The target was a DUF2493 domain-containing protein from Pseudomonadota, and the sequence used may represent only one domain of it. Its binding site combined helical surfaces, several strands and the adjoining loops, offering a mixture of hydrophobic side chains, charged groups and accessible backbone. The binder was an antibody Fv.

Target sequence: MTRVLVTGGRGYGELNADAPLARRGEMRIRVYREVGALRATLDALHAEAPIACIIQGSAPGADRHARDWSAMRGVELLDYPADWHRHGRAAGPLRNARMIAEGQPDLVLAFPGGRGTADCVRKAEAAGIRVVRIGGE

Starting Fv: VH: EVKLDETGGGLVQPGRPMKLSCVASGFSFLWRVINWVRQSPEKGLEWVAQILLAFNNGETYYSDSVKGRFTISRDDSKSSVYLQMNNLRAEDMGIYYCTSVLVFLFYWGQGTLVTVSA VL: DVVMTQTPLSLPVSLGDQASISCRSSQSLLGSIAARRIHWYLQKPGQSPKLLIYKASDRASGVPDRFSGSGSGTDFTLKISRVEAEDLGVYFCSQEGLRSMTFGGGTKLEIK

Backbone model:
Amino acid sequence: MTRVLVTGGRGYGELNADAPLARRGEMRIRVYREVGALRATLDALHAEAPIACIIQGSAPGADRHARDWSAMRGVELLDYPADWHRHGRAAGPLRNARMIAEGQPDLVLAFPGGRGTADCVRKAEAAGIRVVRIGGE
Amino acid sequence: EVKLDETGGGLVQPGRPMKLSCVASGFSFLWRVINWVRQSPEKGLEWVAQILLAFNNGETYYSDSVKGRFTISRDDSKSSVYLQMNNLRAEDMGIYYCTSVLVFLFYWGQGTLVTVSA
Amino acid sequence: DVVMTQTPLSLPVSLGDQASISCRSSQSLLGSIAARRIHWYLQKPGQSPKLLIYKASDRASGVPDRFSGSGSGTDFTLKISRVEAEDLGVYFCSQEGLRSMTFGGGTKLEIK
Repeated sequence: MTRVLVTGGRGYGELNADAPLARRGEMRIRVYREVGALRATLDALHAEAPIACIIQGSAPGADRHARDWSAMRGVELLDYPADWHRHGRAAGPLRNARMIAEGQPDLVLAFPGGRGTADCVRKAEAAGIRVVRIGGE
Repeated sequence: EVKLDETGGGLVQPGRPMKLSCVASGFSFLWRVINWVRQSPEKGLEWVAQILLAFNNGETYYSDSVKGRFTISRDDSKSSVYLQMNNLRAEDMGIYYCTSVLVFLFYWGQGTLVTVSA
Repeated sequence: DVVMTQTPLSLPVSLGDQASISCRSSQSLLGSIAARRIHWYLQKPGQSPKLLIYKASDRASGVPDRFSGSGSGTDFTLKISRVEAEDLGVYFCSQEGLRSMTFGGGTKLEIK
């Protein structure tokens, strides 16, 4: 049984509410592709190496879709929300450290994201945990 | 049924090239990190090369003893990994295994023998 | 480079004996990280290596509970509580890197 951490952008698989109307078709195609990729990735991994739990940071985007997947498949969820009220800008990096130290992932699936995703990947690799990068950078 | 099948070994003269193949069946090759590992009576098991999965851009890594002479590659559409071995030396002799890893699912082939002799 | 030093090189036993095999890495890693990277294999005569123990202490599928692994930091041990004939062969420890692998020199478990 494999402990899997999912990380990725807060916009991964999410609509941008501020987008112009003319670009909403492109955005919906992107959202379908991203959500489909995340779900197919987790399904394919689960079929070959059964997932014991999903570890994620309680954010929108990749985290949310991983949470939805875990509920859909009946897989245990470990939820690590960042406490911005308490820690300010350090909340994200501290939450990422907790996911590694307390969640003890066997594998990280990193979907496209920004600095928070890069921080999580860096911490995982420093801890000797293999990271699979999905869909480019 | 999960299998890895190495082929391409045999007798080769020092300084000459040889190409090994590893074909997978019974599992998805796309998700796997693949290694070549060789075994000789003198050195035991010795890691040779690694290729990461396509999601990690198929990055490759080599032991110092083969760097610059050996090239690992993969063709996921054929569930195959290759080891191009150039400028073979006596110290390269041994049984070459391909291994496949998804987290803790380790599979080893049966091995293919490489003999380097004048 | 990590070097894995495995002792003994040969371990003669009688069936039913307890056996203990040691593996030491040349570099200390953090405790849980080090354990996550250490695996044990058995190679029976004429066969390729097969996984016994992963993450220092977790048994692979189908491995009997008479096999146990332990250790952290630089020192790791494989124990067989009661050796059976099917356990004979050569045992290897390994350290799995993110970009490499390293193997111990092997321990031949054989009948006295």

Numbering runs sequentially along each chain and follows no antibody convention. Binder residues are marked VH or VL, and residues without a chain label belong to the target. All structures and effects on binding described here were computed, and none was tested by experiment.

In the starting model, the first and third VH loops met a helical stretch of the target. VH W31 lay against T41 and A44, VH R32 paired with E48, and VH L102 rested on L45, E48 and A49. The second VH loop followed the strand from V131 to I134, while VL reached D106 and the region from E125 to R130. Each mutant was made from the best design so far, called the baseline, and ranked against it for predicted binding.

The VH R32Y mutant ranked far better than the starting design. Arginine had formed a salt bridge with E48. Tyrosine hydrogen-bonded to the same glutamate and also lay against it, and VH S28 came into closer contact with E48 as well. A salt bridge at a protein surface often yields little, because both charges must give up water to form it. The tyrosine probably did better by keeping a polar link while adding a broad, rigid contact surface. This mutant became the baseline.

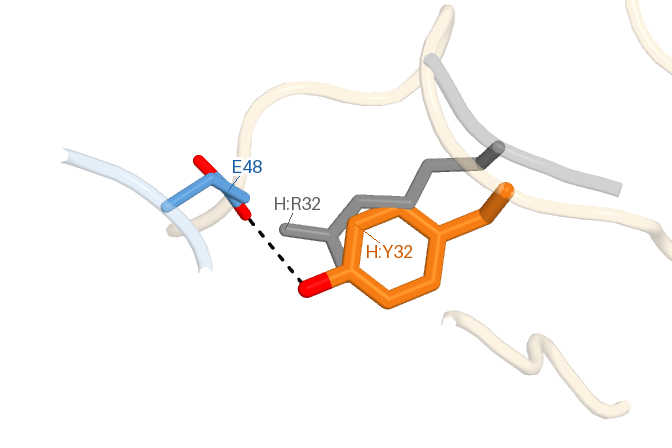
VH R32Y beside target E48, with the old side chain in gray, the new one in orange and the target in blue. In every panel, a dashed line is a polar contact in that particular model; the discussion ignores those that don't recur across predictions.

Combining VH S28N/L30I/L105K with VL A35K gave a mutant that ranked better. VH N28 kept the serine's backbone hydrogen bond and close contact with E48, and VH K105 lay against A49 as the leucine had, something the long hydrocarbon stem of lysine allows. Neither VH position 30 nor VL position 35 engaged the target consistently, before or after. Elsewhere, VL L98 gained contact with I129. These small differences did not clearly explain the improvement, and no single edit could be credited. All four passed into the new baseline.

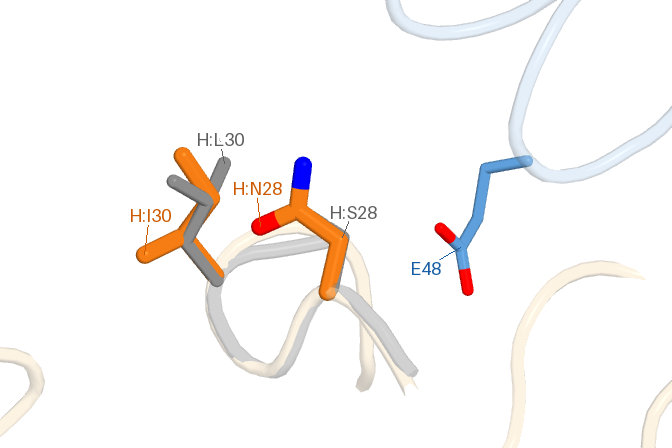
The VH S28N/L30I edits, shown with target E48.

With VH W31I, the design ranked far worse. In the baseline, the tryptophan spread across T41, A44, L45 and L109, a largely nonpolar patch well suited to an indole ring. Isoleucine reached only A44 and E48. Other contacts shifted too: VH V33 left R130, VH F55 left V132, and VH N56 moved its hydrogen bond from the backbone of V131 to that of R133. A new salt bridge between VL E96 and R130 did not compensate. Hydrophobic character alone was apparently insufficient here without the reach of the large ring.

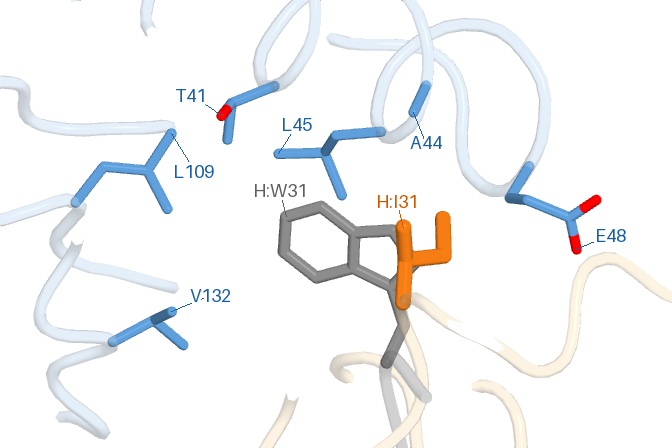
VH W31I among target residues T41, A44, L45, E48, L109 and V132.

VL R36W left the ranking about the same. The arginine, in the first VL loop, had hydrogen-bonded to Q104 and the backbone of P105 and formed a salt bridge with D106, whereas tryptophan found no lasting partner. VL R37 also lost its bond to the G128 backbone and VL L98 its contact with I129, while VH K105 gained contact with E48. That so much polar bonding could go at little cost suggested that it was worth little more than the bonds to water it replaced. The baseline kept its arginine.

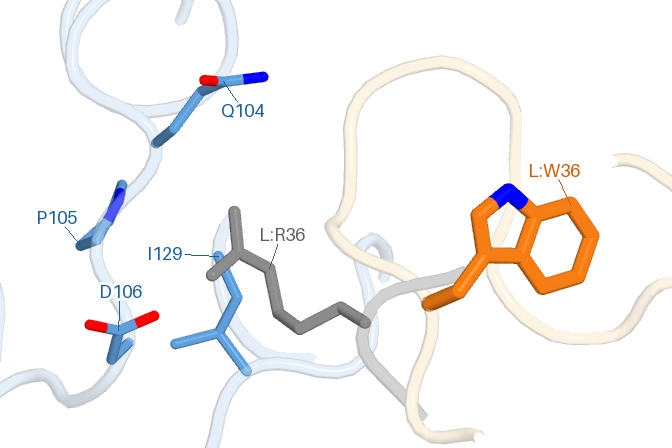
VL R36W with target Q104, P105, D106 and I129.

The VH F104Y mutant also ranked about level with the baseline. Both rings lay against D106 from the third VH loop, and the tyrosine hydroxyl added a hydrogen bond to that aspartate. The bond may only have repaid the cost of stripping water from the two groups. The edit was not carried forward.

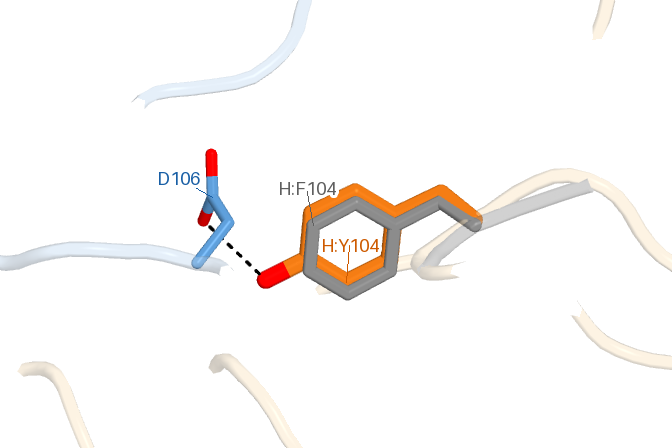
VH F104Y next to target D106.

The edit VH Y32N ranked far worse. Asparagine only grazed E48, giving up both the hydrogen bond and the close fit of tyrosine. VH K105 exchanged its contact with A49 for a bond to the E48 backbone, VL L98 lost I129, and VL R99 gained a salt bridge with E125. Although asparagine can donate hydrogen bonds, it seemed too short to engage the glutamate from this position, and it had no ring to lay against it.

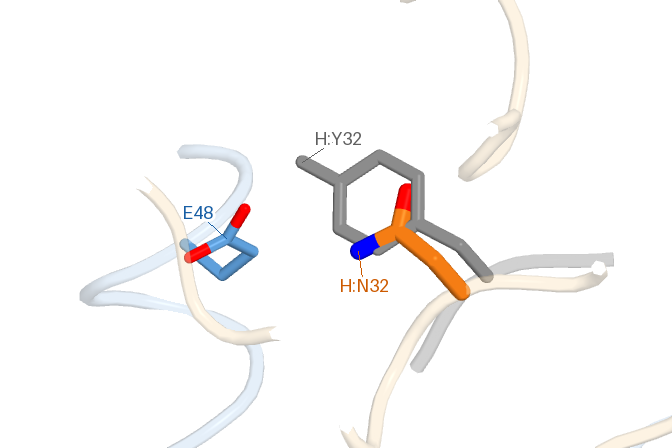
VH Y32N and target E48.

VH W31E produced a mutant that ranked far worse than the baseline. The model could not place it reliably on the target, so its contacts were unknown. A plausible reading was that glutamate removed the broad cover over T41, A44, L45 and L109 and brought a negative charge to a mostly nonpolar patch near the acidic E48. Neither a smaller hydrophobic residue nor a charged one had substituted for the tryptophan.

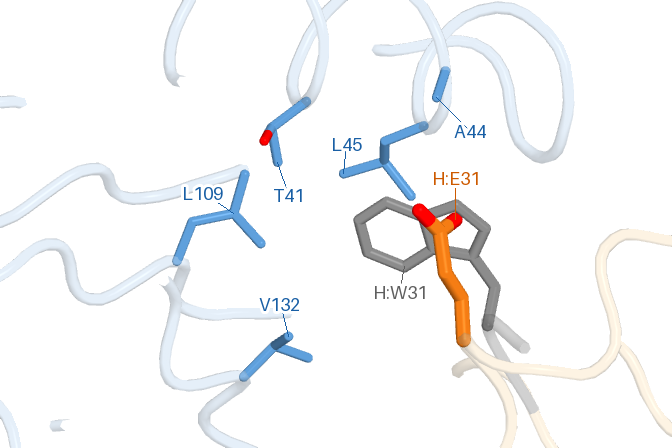
VH W31E laid onto the baseline pose, with target T41, A44, L45, L109 and V132.

On introducing VH N56L, the design ranked far worse. The asparagine, in the second VH loop, had hydrogen-bonded to the backbone of V131. Leucine merely skimmed the stretch from R130 to R133, and VH W31 lost its contact with L109. The two side chains are similar in size, so the likely difference was chemical: the exposed backbone of a strand offers hydrogen-bonding groups that an amide can satisfy and a hydrocarbon cannot.

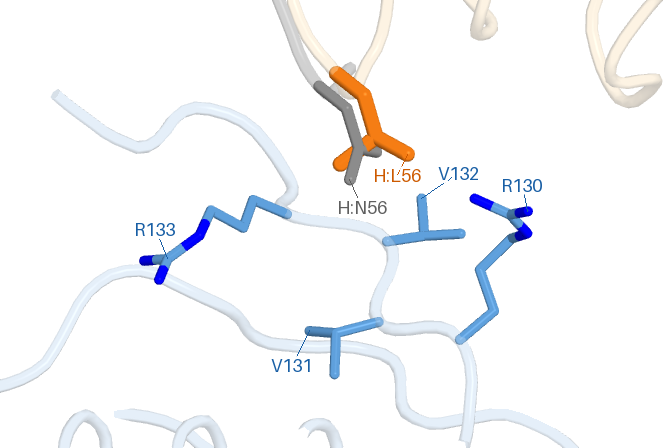
VH N56L alongside target R130, V131, V132 and R133.

The VL G97Y mutant ranked worse. Glycine had made only glancing contact with R130, and tyrosine made none that persisted. The losses appeared next door in the third VL loop, where VL L98 gave up its contacts with G128 and I129 and its backbone hydrogen bond to R130. Glycine takes little room and permits unusual backbone angles, so it probably allowed a loop shape that held its neighbor against the target.

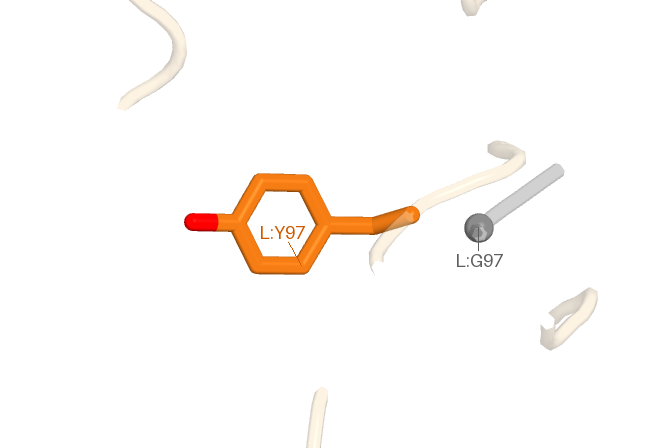
VL G97Y, with no target residue near enough to be drawn.

Together, VH Y32V/K105R and VL S32L/I33F ranked far worse. VH V32 no longer engaged E48, and VH R105 bonded to the E48 backbone instead of lying against A49. VL L32 lost the serine's faint contact with Q104, while VL F33 extended beyond A127 to I100 and Q104. In addition, VH L102 lost L45 and VL L98 lost I129. Removal of the tyrosine was a reasonable suspect, given the result of VH Y32N, but the effects of the four edits could not be separated.

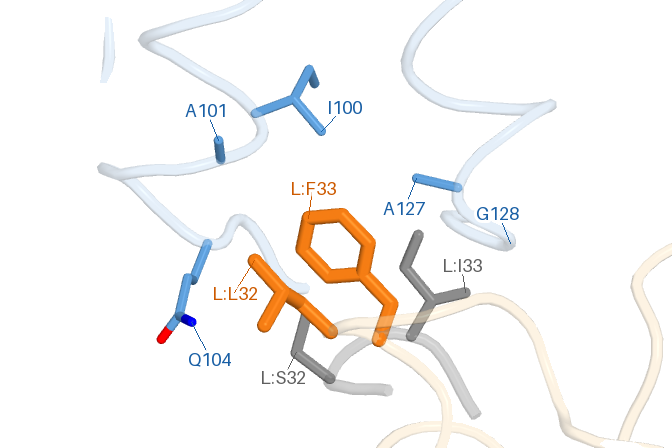
The VL S32L/I33F edits near target I100, A101, Q104, A127 and G128.

For VH L102N, the ranking was far worse. Leucine had fitted against L45, E48 and A49 from the third VH loop, and asparagine only brushed the same residues. VH K105 again shifted from A49 to a bond with the E48 backbone. This was the converse of the exchange at VH position 56. Here the target presented mostly hydrocarbon, which presumably suited leucine and offered an amide little in return for its lost water.

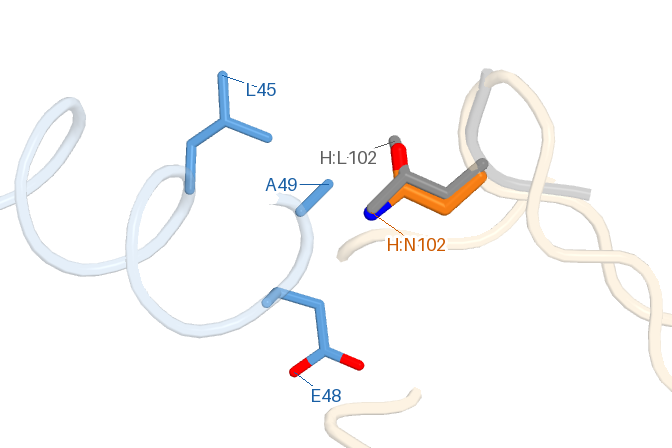
VH L102N facing target L45, E48 and A49.

A mutant carrying VH V33Y/F55Y/F104Y and VL I33M ranked about the same as the baseline. Every new side chain kept its predecessor's partners: VH Y33 met R130, VH Y55 met V132 and I134, VH Y104 met D106, and VL M33 met A127. VL G97 gained a backbone hydrogen bond to R130 as VL L98 lost I129. These positions appeared to accept other side chains able to cover the same surfaces, although opposing effects might have canceled. None of the edits was kept.

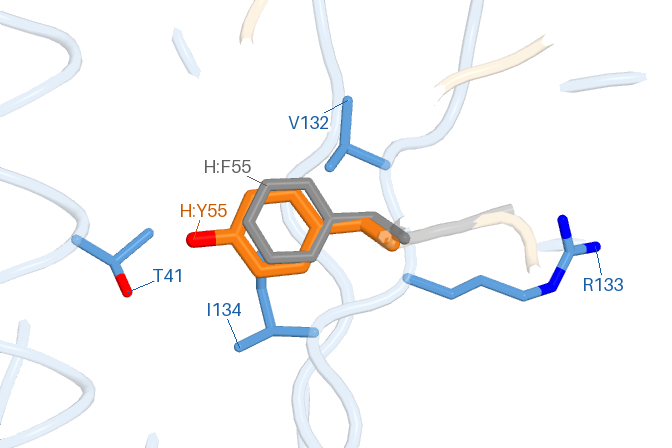
The VH F55Y edit with target T41, V132, R133 and I134.

The combination of VH L102T with VL I33F/R37Y/G97A ranked far worse. No dependable arrangement of the complex emerged, so the new contacts could not be described. The edits replaced the leucine that fitted against L45, E48 and A49, the isoleucine on A127, the arginine bonded to the G128 backbone and the glycine near R130. Single edits had already shown VH position 102 and VL position 97 to be sensitive, but this mutant did not establish which change was responsible.

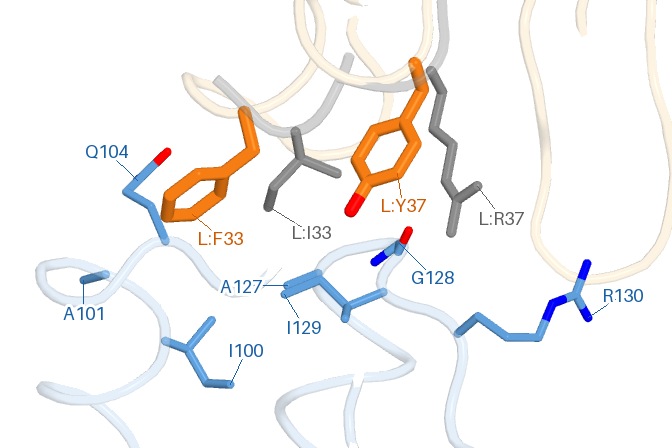
The VL I33F/R37Y edits laid onto the baseline pose, with target I100, A101, Q104 and A127 through R130.

VL S32A made essentially no difference to the ranking. Serine had been at the limit of contact with Q104, and alanine had no consistent partner. The hydroxyl seemed to contribute little in this baseline, which stayed unchanged.

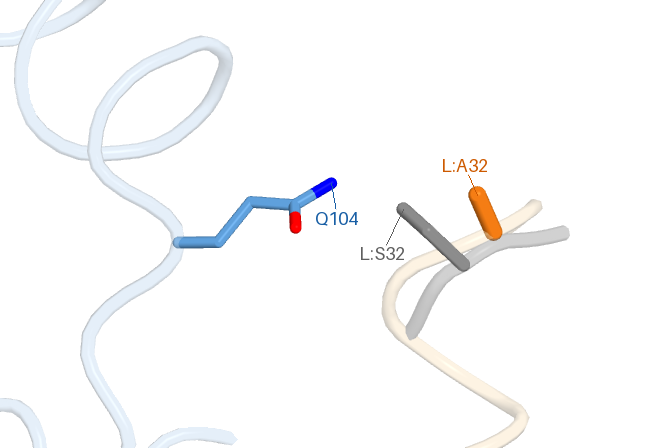
VL S32A near target Q104.

With VH L52D, the mutant ranked better. The leucine, in the second VH loop, had only just reached R130, and aspartate made no sustained contact with the target. The gains lay elsewhere: VH W31 extended to V132, VH N56 added a hydrogen bond to the R133 backbone, and VL E96 formed a salt bridge with R130. The benefit was therefore probably indirect. A smaller side chain may have let the loops settle against the strand, and a negative charge may have made the surroundings more favorable for R130. This mutant became the baseline.

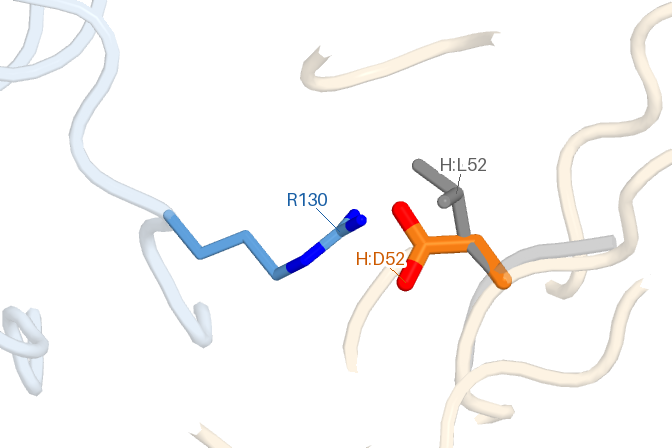
VH L52D and target R130.

Against that baseline, VH N56D ranked worse. Asparagine had hydrogen-bonded to the backbones of both V131 and R133. Aspartate kept the R133 bond and lay against V132 and R133, but lost the bond to V131. VH W31 also left V132 and VL G97 lost a backbone bond to R130, although a close approach between the positive charges of VL R37 and R130 was relieved. An amide both donates and accepts hydrogen bonds, whereas a carboxylate only accepts, so the lack of a donor could account for the results with both aspartate and leucine.

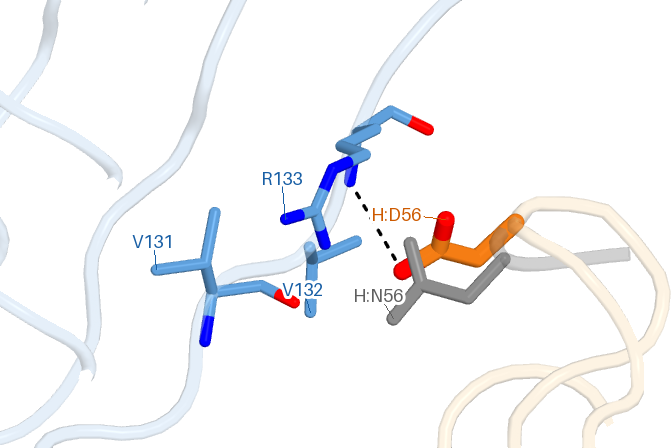
VH N56D along target V131, V132 and R133.

VH F27Y/N56D with VL I33V/R36I likewise ranked worse. VH D56 again bonded to the backbone of R133 but not V131, and VH position 27 remained marginal to E48 with either ring. VL V33 lost A127 and only grazed Q104. VL I36 gave up the arginine's links to Q104 and D106, and VL K55 took over the salt bridge. Contacts also disappeared between VH W31 and V132, VH F55 and I134, and VH V103 and D106. The outcome resembled that of VH N56D alone, and the accompanying edits did not rescue it.

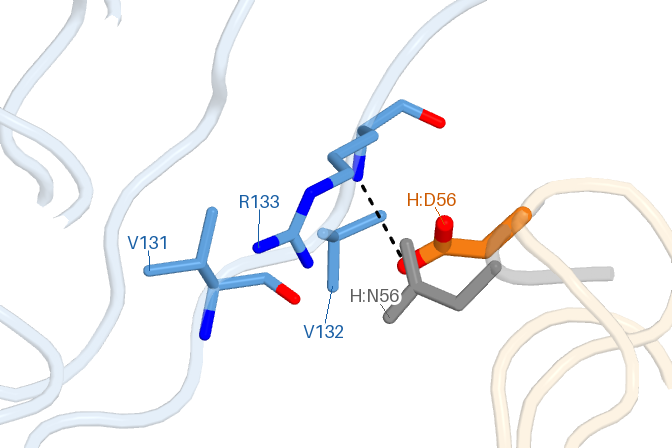
The VH N56D edit within the combined mutant, with target V131, V132 and R133.

The best design overall was the baseline established by VH L52D, which carried VH S28N/L30I/R32Y/L52D/L105K and VL A35K. It ranked far better than the starting Fv in predicted binding, and its interface was modeled with confidence.

Final Fv: VH: EVKLDETGGGLVQPGRPMKLSCVASGFNFIWYVINWVRQSPEKGLEWVAQIDLAFNNGETYYSDSVKGRFTISRDDSKSSVYLQMNNLRAEDMGIYYCTSVLVFKFYWGQGTLVTVSA VL: DVVMTQTPLSLPVSLGDQASISCRSSQSLLGSIAKRRIHWYLQKPGQSPKLLIYKASDRASGVPDRFSGSGSGTDFTLKISRVEAEDLGVYFCSQEGLRSMTFGGGTKLEIK

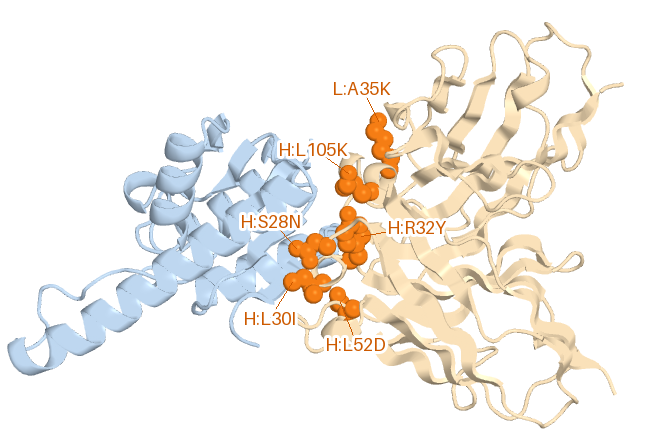
The whole final complex, with the target in pale blue, the binder in pale orange and the side chains that differ from the start as orange spheres.

The predictions favored a binder that covered the target's helical surface from T41 to A49 with large, well-fitted side chains. That meant tryptophan at VH 31 over the nonpolar patch, tyrosine at VH 32 to lie against E48 and hydrogen-bond to it, and leucine at VH 102 against L45 and A49. Along the strand, they favored an amide at VH 56 for the backbone of V131 and R133, with hydrophobic or aromatic residues retained at VH 53 and VH 55 over V132 and I134. Around R130, they favored aspartate over leucine at VH 52, together with a salt bridge from VL E96 and a glycine at VL 97 that left VL L98 in contact with the target.

The changes to avoid, according to the models, were smaller side chains at VH 31 or VH 32, a polar residue at VH 102, loss of the hydrogen-bond donor at VH 56 and bulk at VL 97. The region around Q104 and D106 was more forgiving, and single edits that added or removed polar contacts there scarcely altered predicted binding.